# Design review: a minibinder against bacterial thioredoxin

The starting design is an 87-residue helical minibinder that lays its third helix across the active-site region of bacterial thioredoxin, a small redox protein. All structures and binding effects described here come from computation, not measurement.

Target sequence: MSAININKNNFQNEVLNSDKPVLLDFWASWCAPCRMVVSIVEEIASERRDIKVGKINVDEEPELANKFSIMSIPTLVVMKNGKIVQQVSGARPKNAILEMI

Starting binder: NPKGLSLEELKEIVRKVLRKVLKKFGIKVEEKDLEKHARAIAKDVKENGTIDQVFSFMLFLKRQGVKNKEEVGDEILEELEKELAKQ

Backbone model:
Amino acid sequence: MSAININKNNFQNEVLNSDKPVLLDFWASWCAPCRMVVSIVEEIASERRDIKVGKINVDEEPELANKFSIMSIPTLVVMKNGKIVQQVSGARPKNAILEMI
Amino acid sequence: NPKGLSLEELKEIVRKVLRKVLKKFGIKVEEKDLEKHARAIAKDVKENGTIDQVFSFMLFLKRQGVKNKEEVGDEILEELEKELAKQ
């Protein structure tokens, strides 16, 4: 499986209505540390069938970025049952990201 | 060695670099925002050994309407690398 590109049209269904934990990655194309984290979350998406992984481009989805008060990139969010259970900023290694879930 | 500097010393180095580059590009930023971002970048250096939080300042500049945030950000990264290497 690969990470899902999340936008305003699929956010409700893919994120809020998910029956699995959702790992969200807020990123931008011009952000070098964001591209490293994108690669890590794609690996997680390919390895874990028990979670859903979504990516949100802050340039394309400013309203979603505002909804989560994203002031720093990259930012990782874990959602369970439509609620934020963890939100952290900054690039981090895969093991640290997995510990969030 | 930038990790040997206090957070306040690092913040002042970062603030000077941000101000210098912003002045070069004619960009005005409120002092409260400059202080906030300088502190965030300095904290990143001290805790993580990176200047990755410059990209969050670039996001801030984009939201302020700055069209050339990438060029500005690249110069900030270059100048910070130089200044931190002196430590």

On helix 3, binder Asp52 and Phe55 cover the target stretch from Trp30 to Pro33, while binder Gln53, Ser56 and Arg63 hydrogen-bond to the target loop from Ile70 to Ile73. Binder Met58 and Leu59, with Lys69 and Glu70 of helix 4, surround target Trp30. Binder Lys62 pairs with target Asp59. Each step is compared with the parent, the best design up to that point.

## The middle of helix 3

Step 1, F55L+M58G, changes two residues that rest on target Trp30, with Phe55 also covering target Cys31, Ala32 and Pro33. As long as this pair is included, the binder is predicted to fall far short of the parent. No reliable binding mode emerges. Both mutations remove nonpolar surface, and glycine may also loosen the helix.

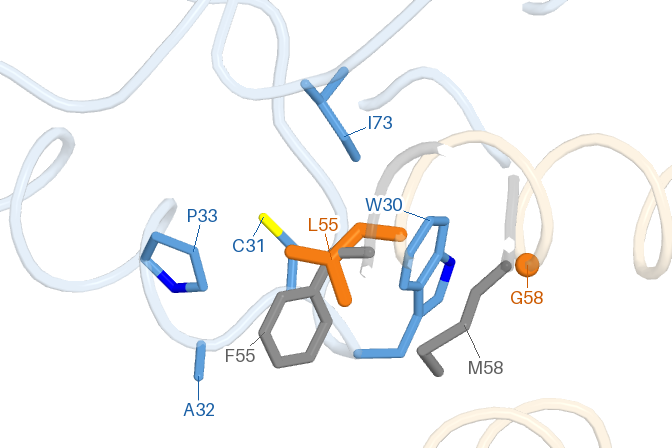
F55L+M58G near target Trp30 to Pro33 and Ile73, with old side chains gray, new ones orange and target residues blue. Throughout, dashed lines are the polar contacts of just the one model drawn; only those that persist from model to model count as bonds in the text.

Step 2, M58L+K62A, replaces the methionine on target Trp30 and the lysine salt-bridged to target Asp59. The pair greatly weakens modelled binding. Leu58 still meets Trp30, but Ala62 has no lasting partner. Binder Leu59 spreads along target Ile70 to Ser72, while hydrogen bonds to Ser72 and packing on target Ala32 disappear. Losing the charge pair may let the helix shift.

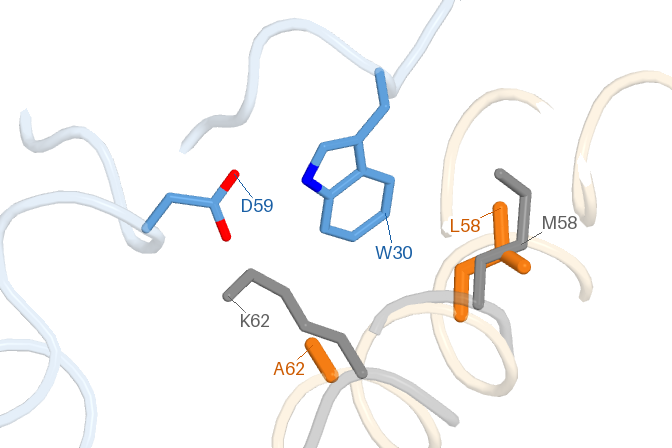
M58L+K62A beside target Trp30 and Asp59.

Step 3, F55A+L59I, alters the ring over target Trp30 to Pro33 and the leucine touching target Trp30 and Ile73. Once both are introduced, the design is expected to be a far weaker binder. It finds no dependable placement. Alanine probably leaves a gap, and β-branched isoleucine may fit the helix less well.

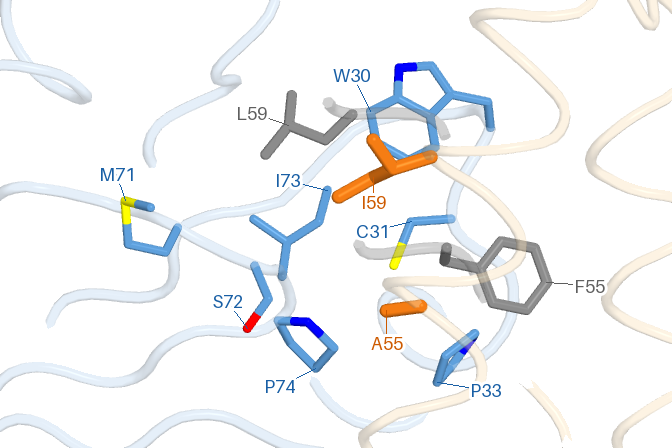
F55A+L59I among target Trp30, Cys31, Pro33 and Met71 to Pro74.

## Outside the contact surface

Step 4, K3Q+K36R, changes lysines in an early loop and helix 2, neither in regular contact with the target. Owing to these mutations, the modelled complex strengthens, and both carry forward. The new residues also stay off the target, so contacts do not explain the gain.

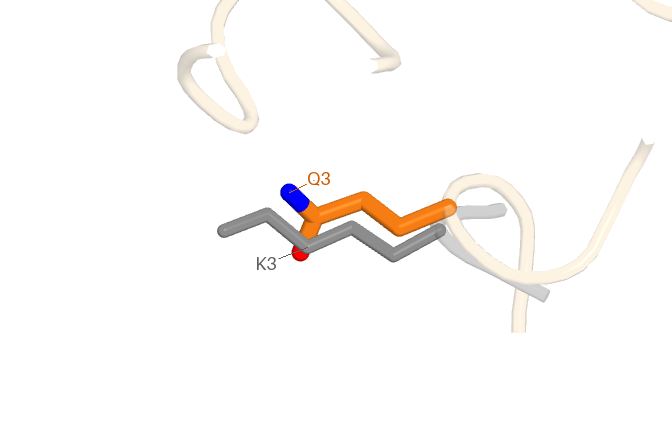
K3Q, with no target residue near enough to draw.

## The face against target Trp30, Pro33 and Ser72

Step 5, D52T+M58F, replaces the residues lying against target Pro33 and Trp30, respectively. It would seem that the pair leaves predicted affinity far lower. The binder's position becomes uncertain. Threonine's branching or phenylalanine's bulk could be responsible, and this step cannot separate them.

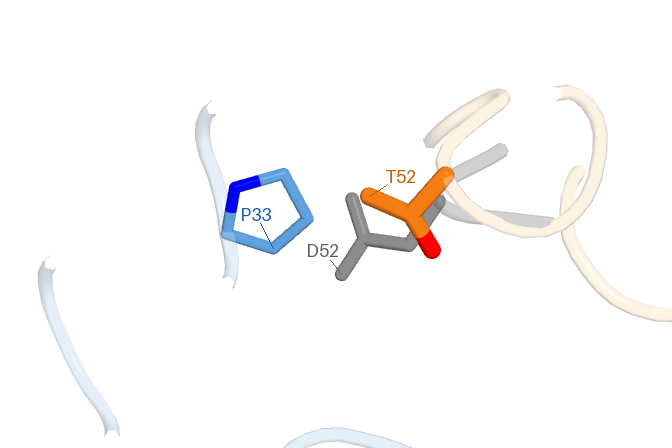
D52T next to target Pro33.

Step 6 is S56N+R63S. Binder Ser56 hydrogen-bonds to target Ser72 and the Ile73 backbone, and binder Arg63 to the target's Ile70 backbone. With this pair included, the binder is expected to trail the parent badly. No convincing complex forms. Asparagine may be too large for the close approach at 56, and serine too short to reach from 63.

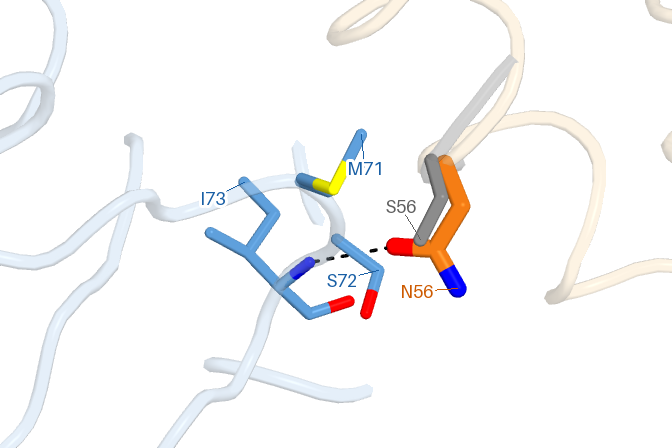
S56N facing target Met71, Ser72 and Ile73.

Step 7, S56N+M58W, changes that same loop-binding serine and the methionine on target Trp30. The combination sharply weakens computed binding. Docking is again unresolved, plausibly because two enlarged side chains hold the helix away from the target.

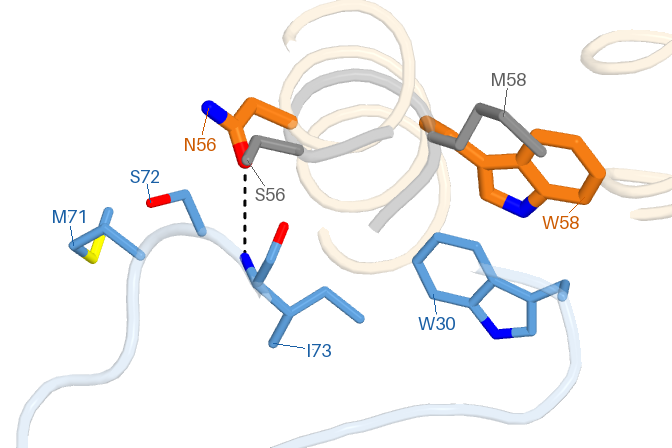
S56N+M58W with target Trp30 and Met71 to Ile73.

Step 8 is F55D+E70D. In this parent, binder Phe55 covers target Cys31 to Pro33, and binder Glu70 leans on target Trp30. Once the aspartates are introduced, predicted binding becomes much weaker. The model settles on no trustworthy arrangement. Burying a charge against a nonpolar patch is the likeliest cost, though the shorter residue at 70 may contribute.

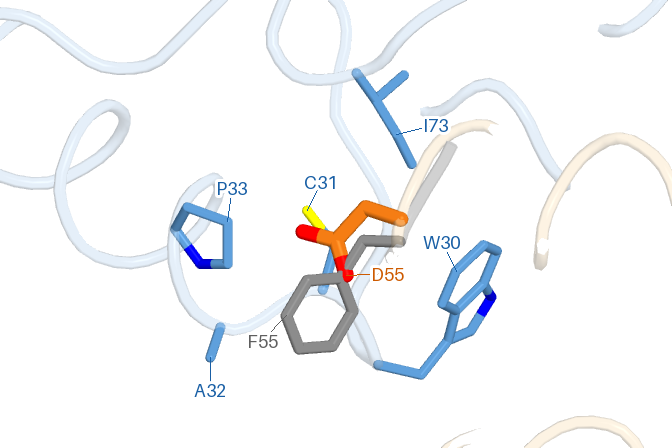
F55D, laid onto the parent's pose, near target Trp30 to Pro33 and Ile73.

Step 9 applies M58F alone to the methionine against target Trp30. Owing to this mutation, the predicted complex weakens greatly. Phe58 only grazes Trp30, and binder Glu70 loses its contact there too. A flexible chain apparently fits where a rigid ring cannot, although shape would have to matter as much as hydrophobicity for that to hold.

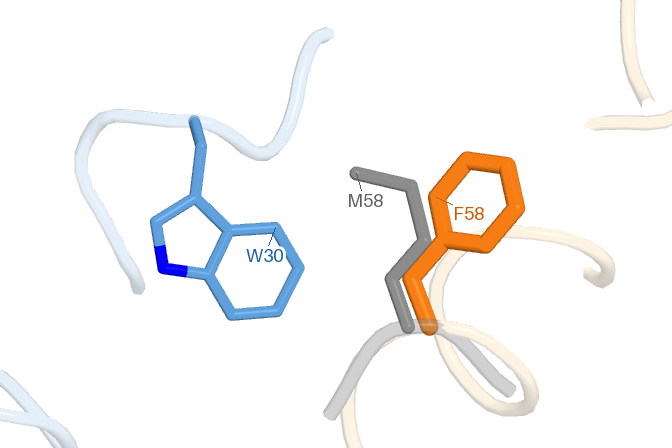
M58F beside target Trp30.

Step 10, F55I+K62Y, replaces the ring on target Cys31 to Pro33 and the lysine paired with target Asp59. The two appear to leave computed affinity much lower. No well-defined complex results. Isoleucine lacks a flat face and tyrosine a positive charge, and either loss could matter.

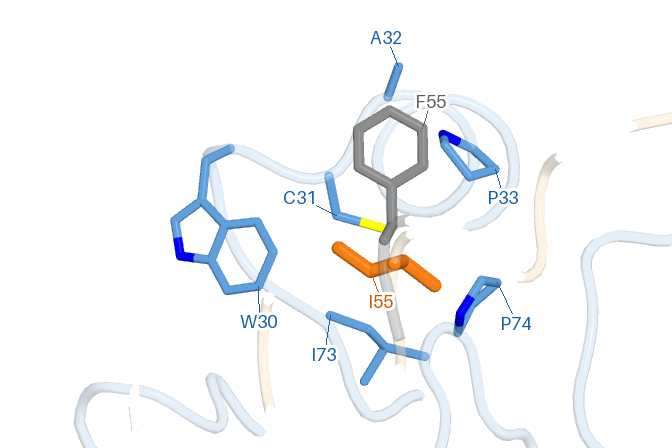
F55I, overlaid on the parent's pose, with target Trp30 to Pro33, Ile73 and Pro74.

Step 11, Q53A, removes an amide that hydrogen-bonds to target Ser72. As long as it is included, the binder is predicted to underperform the parent by a wide margin. Ala53 makes no stable contact, and binder Ser56 also loses its bond to Ser72. This suggests that the glutamine supports a small polar network.

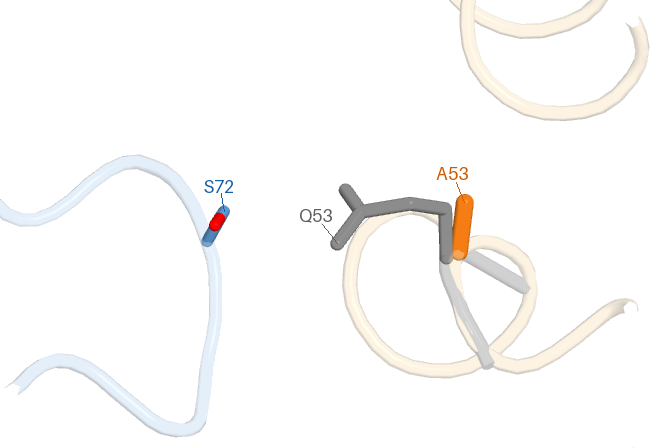
Q53A opposite target Ser72.

Step 12, F55G+E70D, removes the ring over target Cys31 to Pro33 and shortens the glutamate on target Trp30. These mutations severely weaken predicted binding. The binder cannot be placed with confidence, as in every earlier variant lacking Phe55, which points to that ring as an anchor.

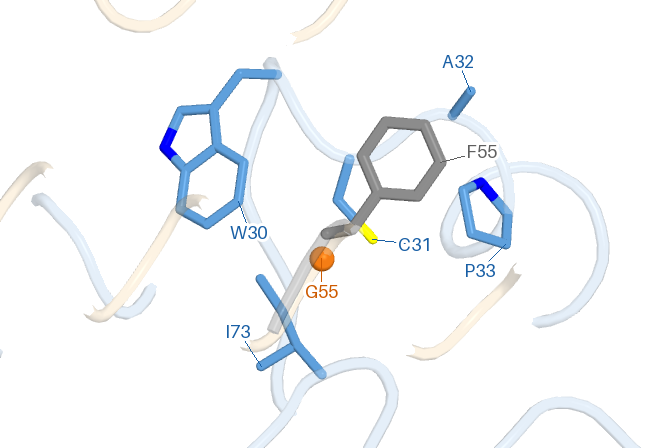
F55G by target Trp30 to Pro33 and Ile73.

## Helix 4 and the ends of the helix 3 face

Step 13, I27V+E70M, changes a binder loop residue with no persistent target contact and the glutamate against target Trp30. Once they are introduced, the design becomes a tighter binder in the model, and the new parent. Val27 stays off the target, while Met70 keeps the Trp30 contact. An uncharged chain probably suits the indole better, although neither mutation is tested alone.

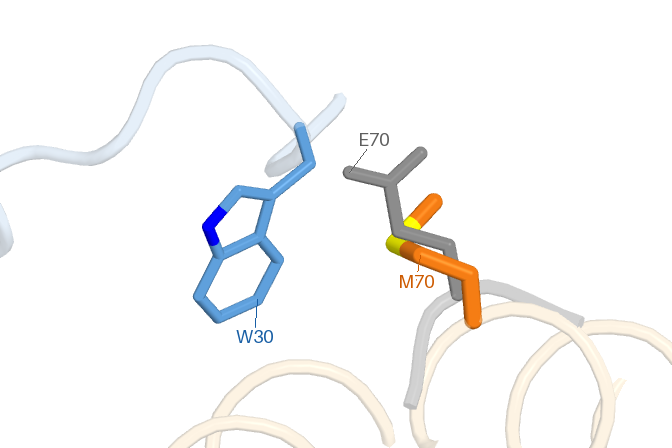
E70M next to target Trp30.

Step 14, Q53M+F55A, replaces the hydrogen-bond partner of target Ser72 and the ring spanning target Trp30 to Pro33. It would seem that this leaves expected affinity far lower. No reliable pose remains, consistent with losing polar and nonpolar anchors together.

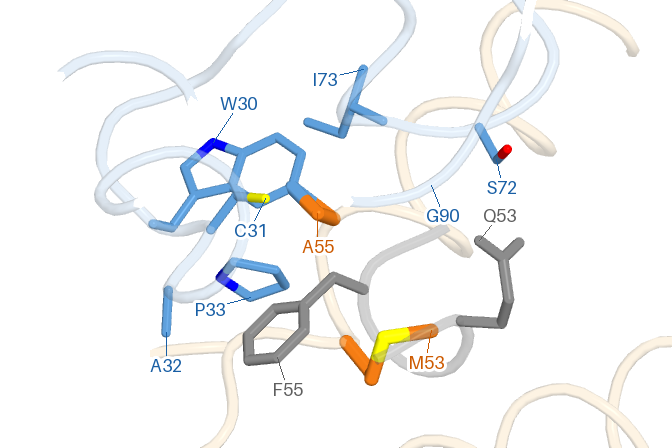
Q53M+F55A near target Trp30 to Pro33, Ser72 and Ile73.

Step 15, D52Y+M70V, changes the aspartate on target Pro33 and the methionine on target Trp30. Owing to the pair, the computed complex weakens greatly. Both new residues keep the same partners, so the contacts offer no clear explanation.

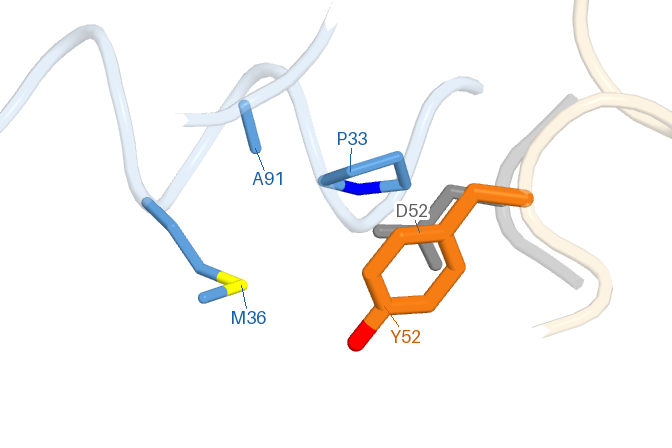
D52Y with target Pro33, Met36 and Ala91.

Step 16, K69F, replaces a helix 4 lysine lying against target Trp30. As long as it is included, the binder is expected to outbind the parent, and the mutation carries forward. Phe69 touches the same tryptophan, and its ring likely offers a broader nonpolar surface than lysine does.

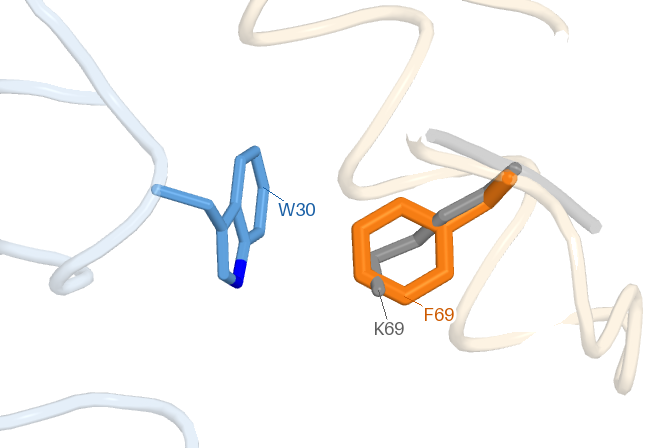
K69F beside target Trp30.

Step 17, R63I+F69M, changes the arginine bonded to the target's Ile70 backbone and the new ring on target Trp30. The pair greatly weakens modelled binding. Met69 still meets Trp30, but Ile63 hardly reaches target Ile70, and binder Gln53 loses its bond to target Ser72. Extra loop packing by binder Leu59 and a regained salt bridge from binder Lys62 to target Asp59 do not compensate. The missing hydrogen bonds are a plausible cause.

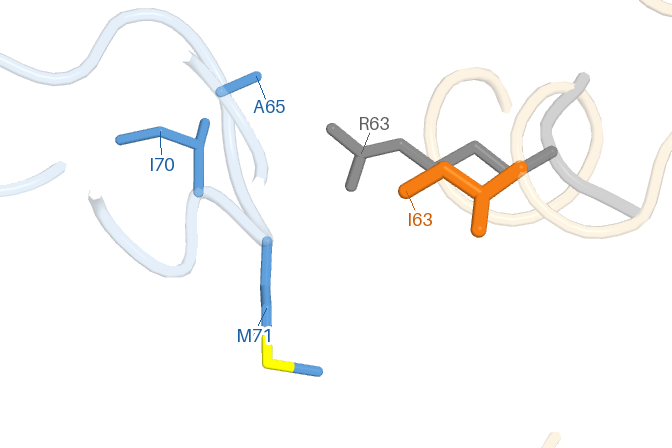
R63I near target Ala65, Ile70 and Met71.

## The whole interface

The best design is that of step 16, carrying K3Q+I27V+K36R+K69F+E70M. It is predicted to bind far better than the start, with a confidently modelled interface.

Final binder: NPQGLSLEELKEIVRKVLRKVLKKFGVKVEEKDLERHARAIAKDVKENGTIDQVFSFMLFLKRQGVKNFMEVGDEILEELEKELAKQ

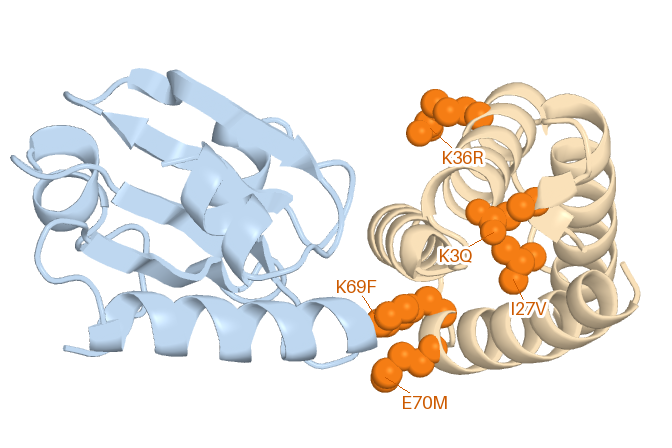
The final complex, with the target pale blue, the binder pale orange and side chains that differ from the start as orange spheres.

The predictions favor a binder that surrounds target Trp30 with nonpolar side chains: flexible Met58 and Leu59 on helix 3, and Phe69 and Met70 on helix 4. They favor aromatic Phe55 over target Trp30 to Pro33, with binder Asp52 alongside. On the polar side, they favor binder Gln53, small Ser56 and long Arg63 for hydrogen bonds to the target's Ile70 to Ile73 loop, and binder Lys62 near target Asp59.

Single mutations support the preferences at binder positions 53, 58 and 69, while the rest are inferred from pairs. The predictions argue against shrinking or charging position 55, placing a ring at 58, enlarging 56, or giving up the loop hydrogen bonds for nonpolar contact.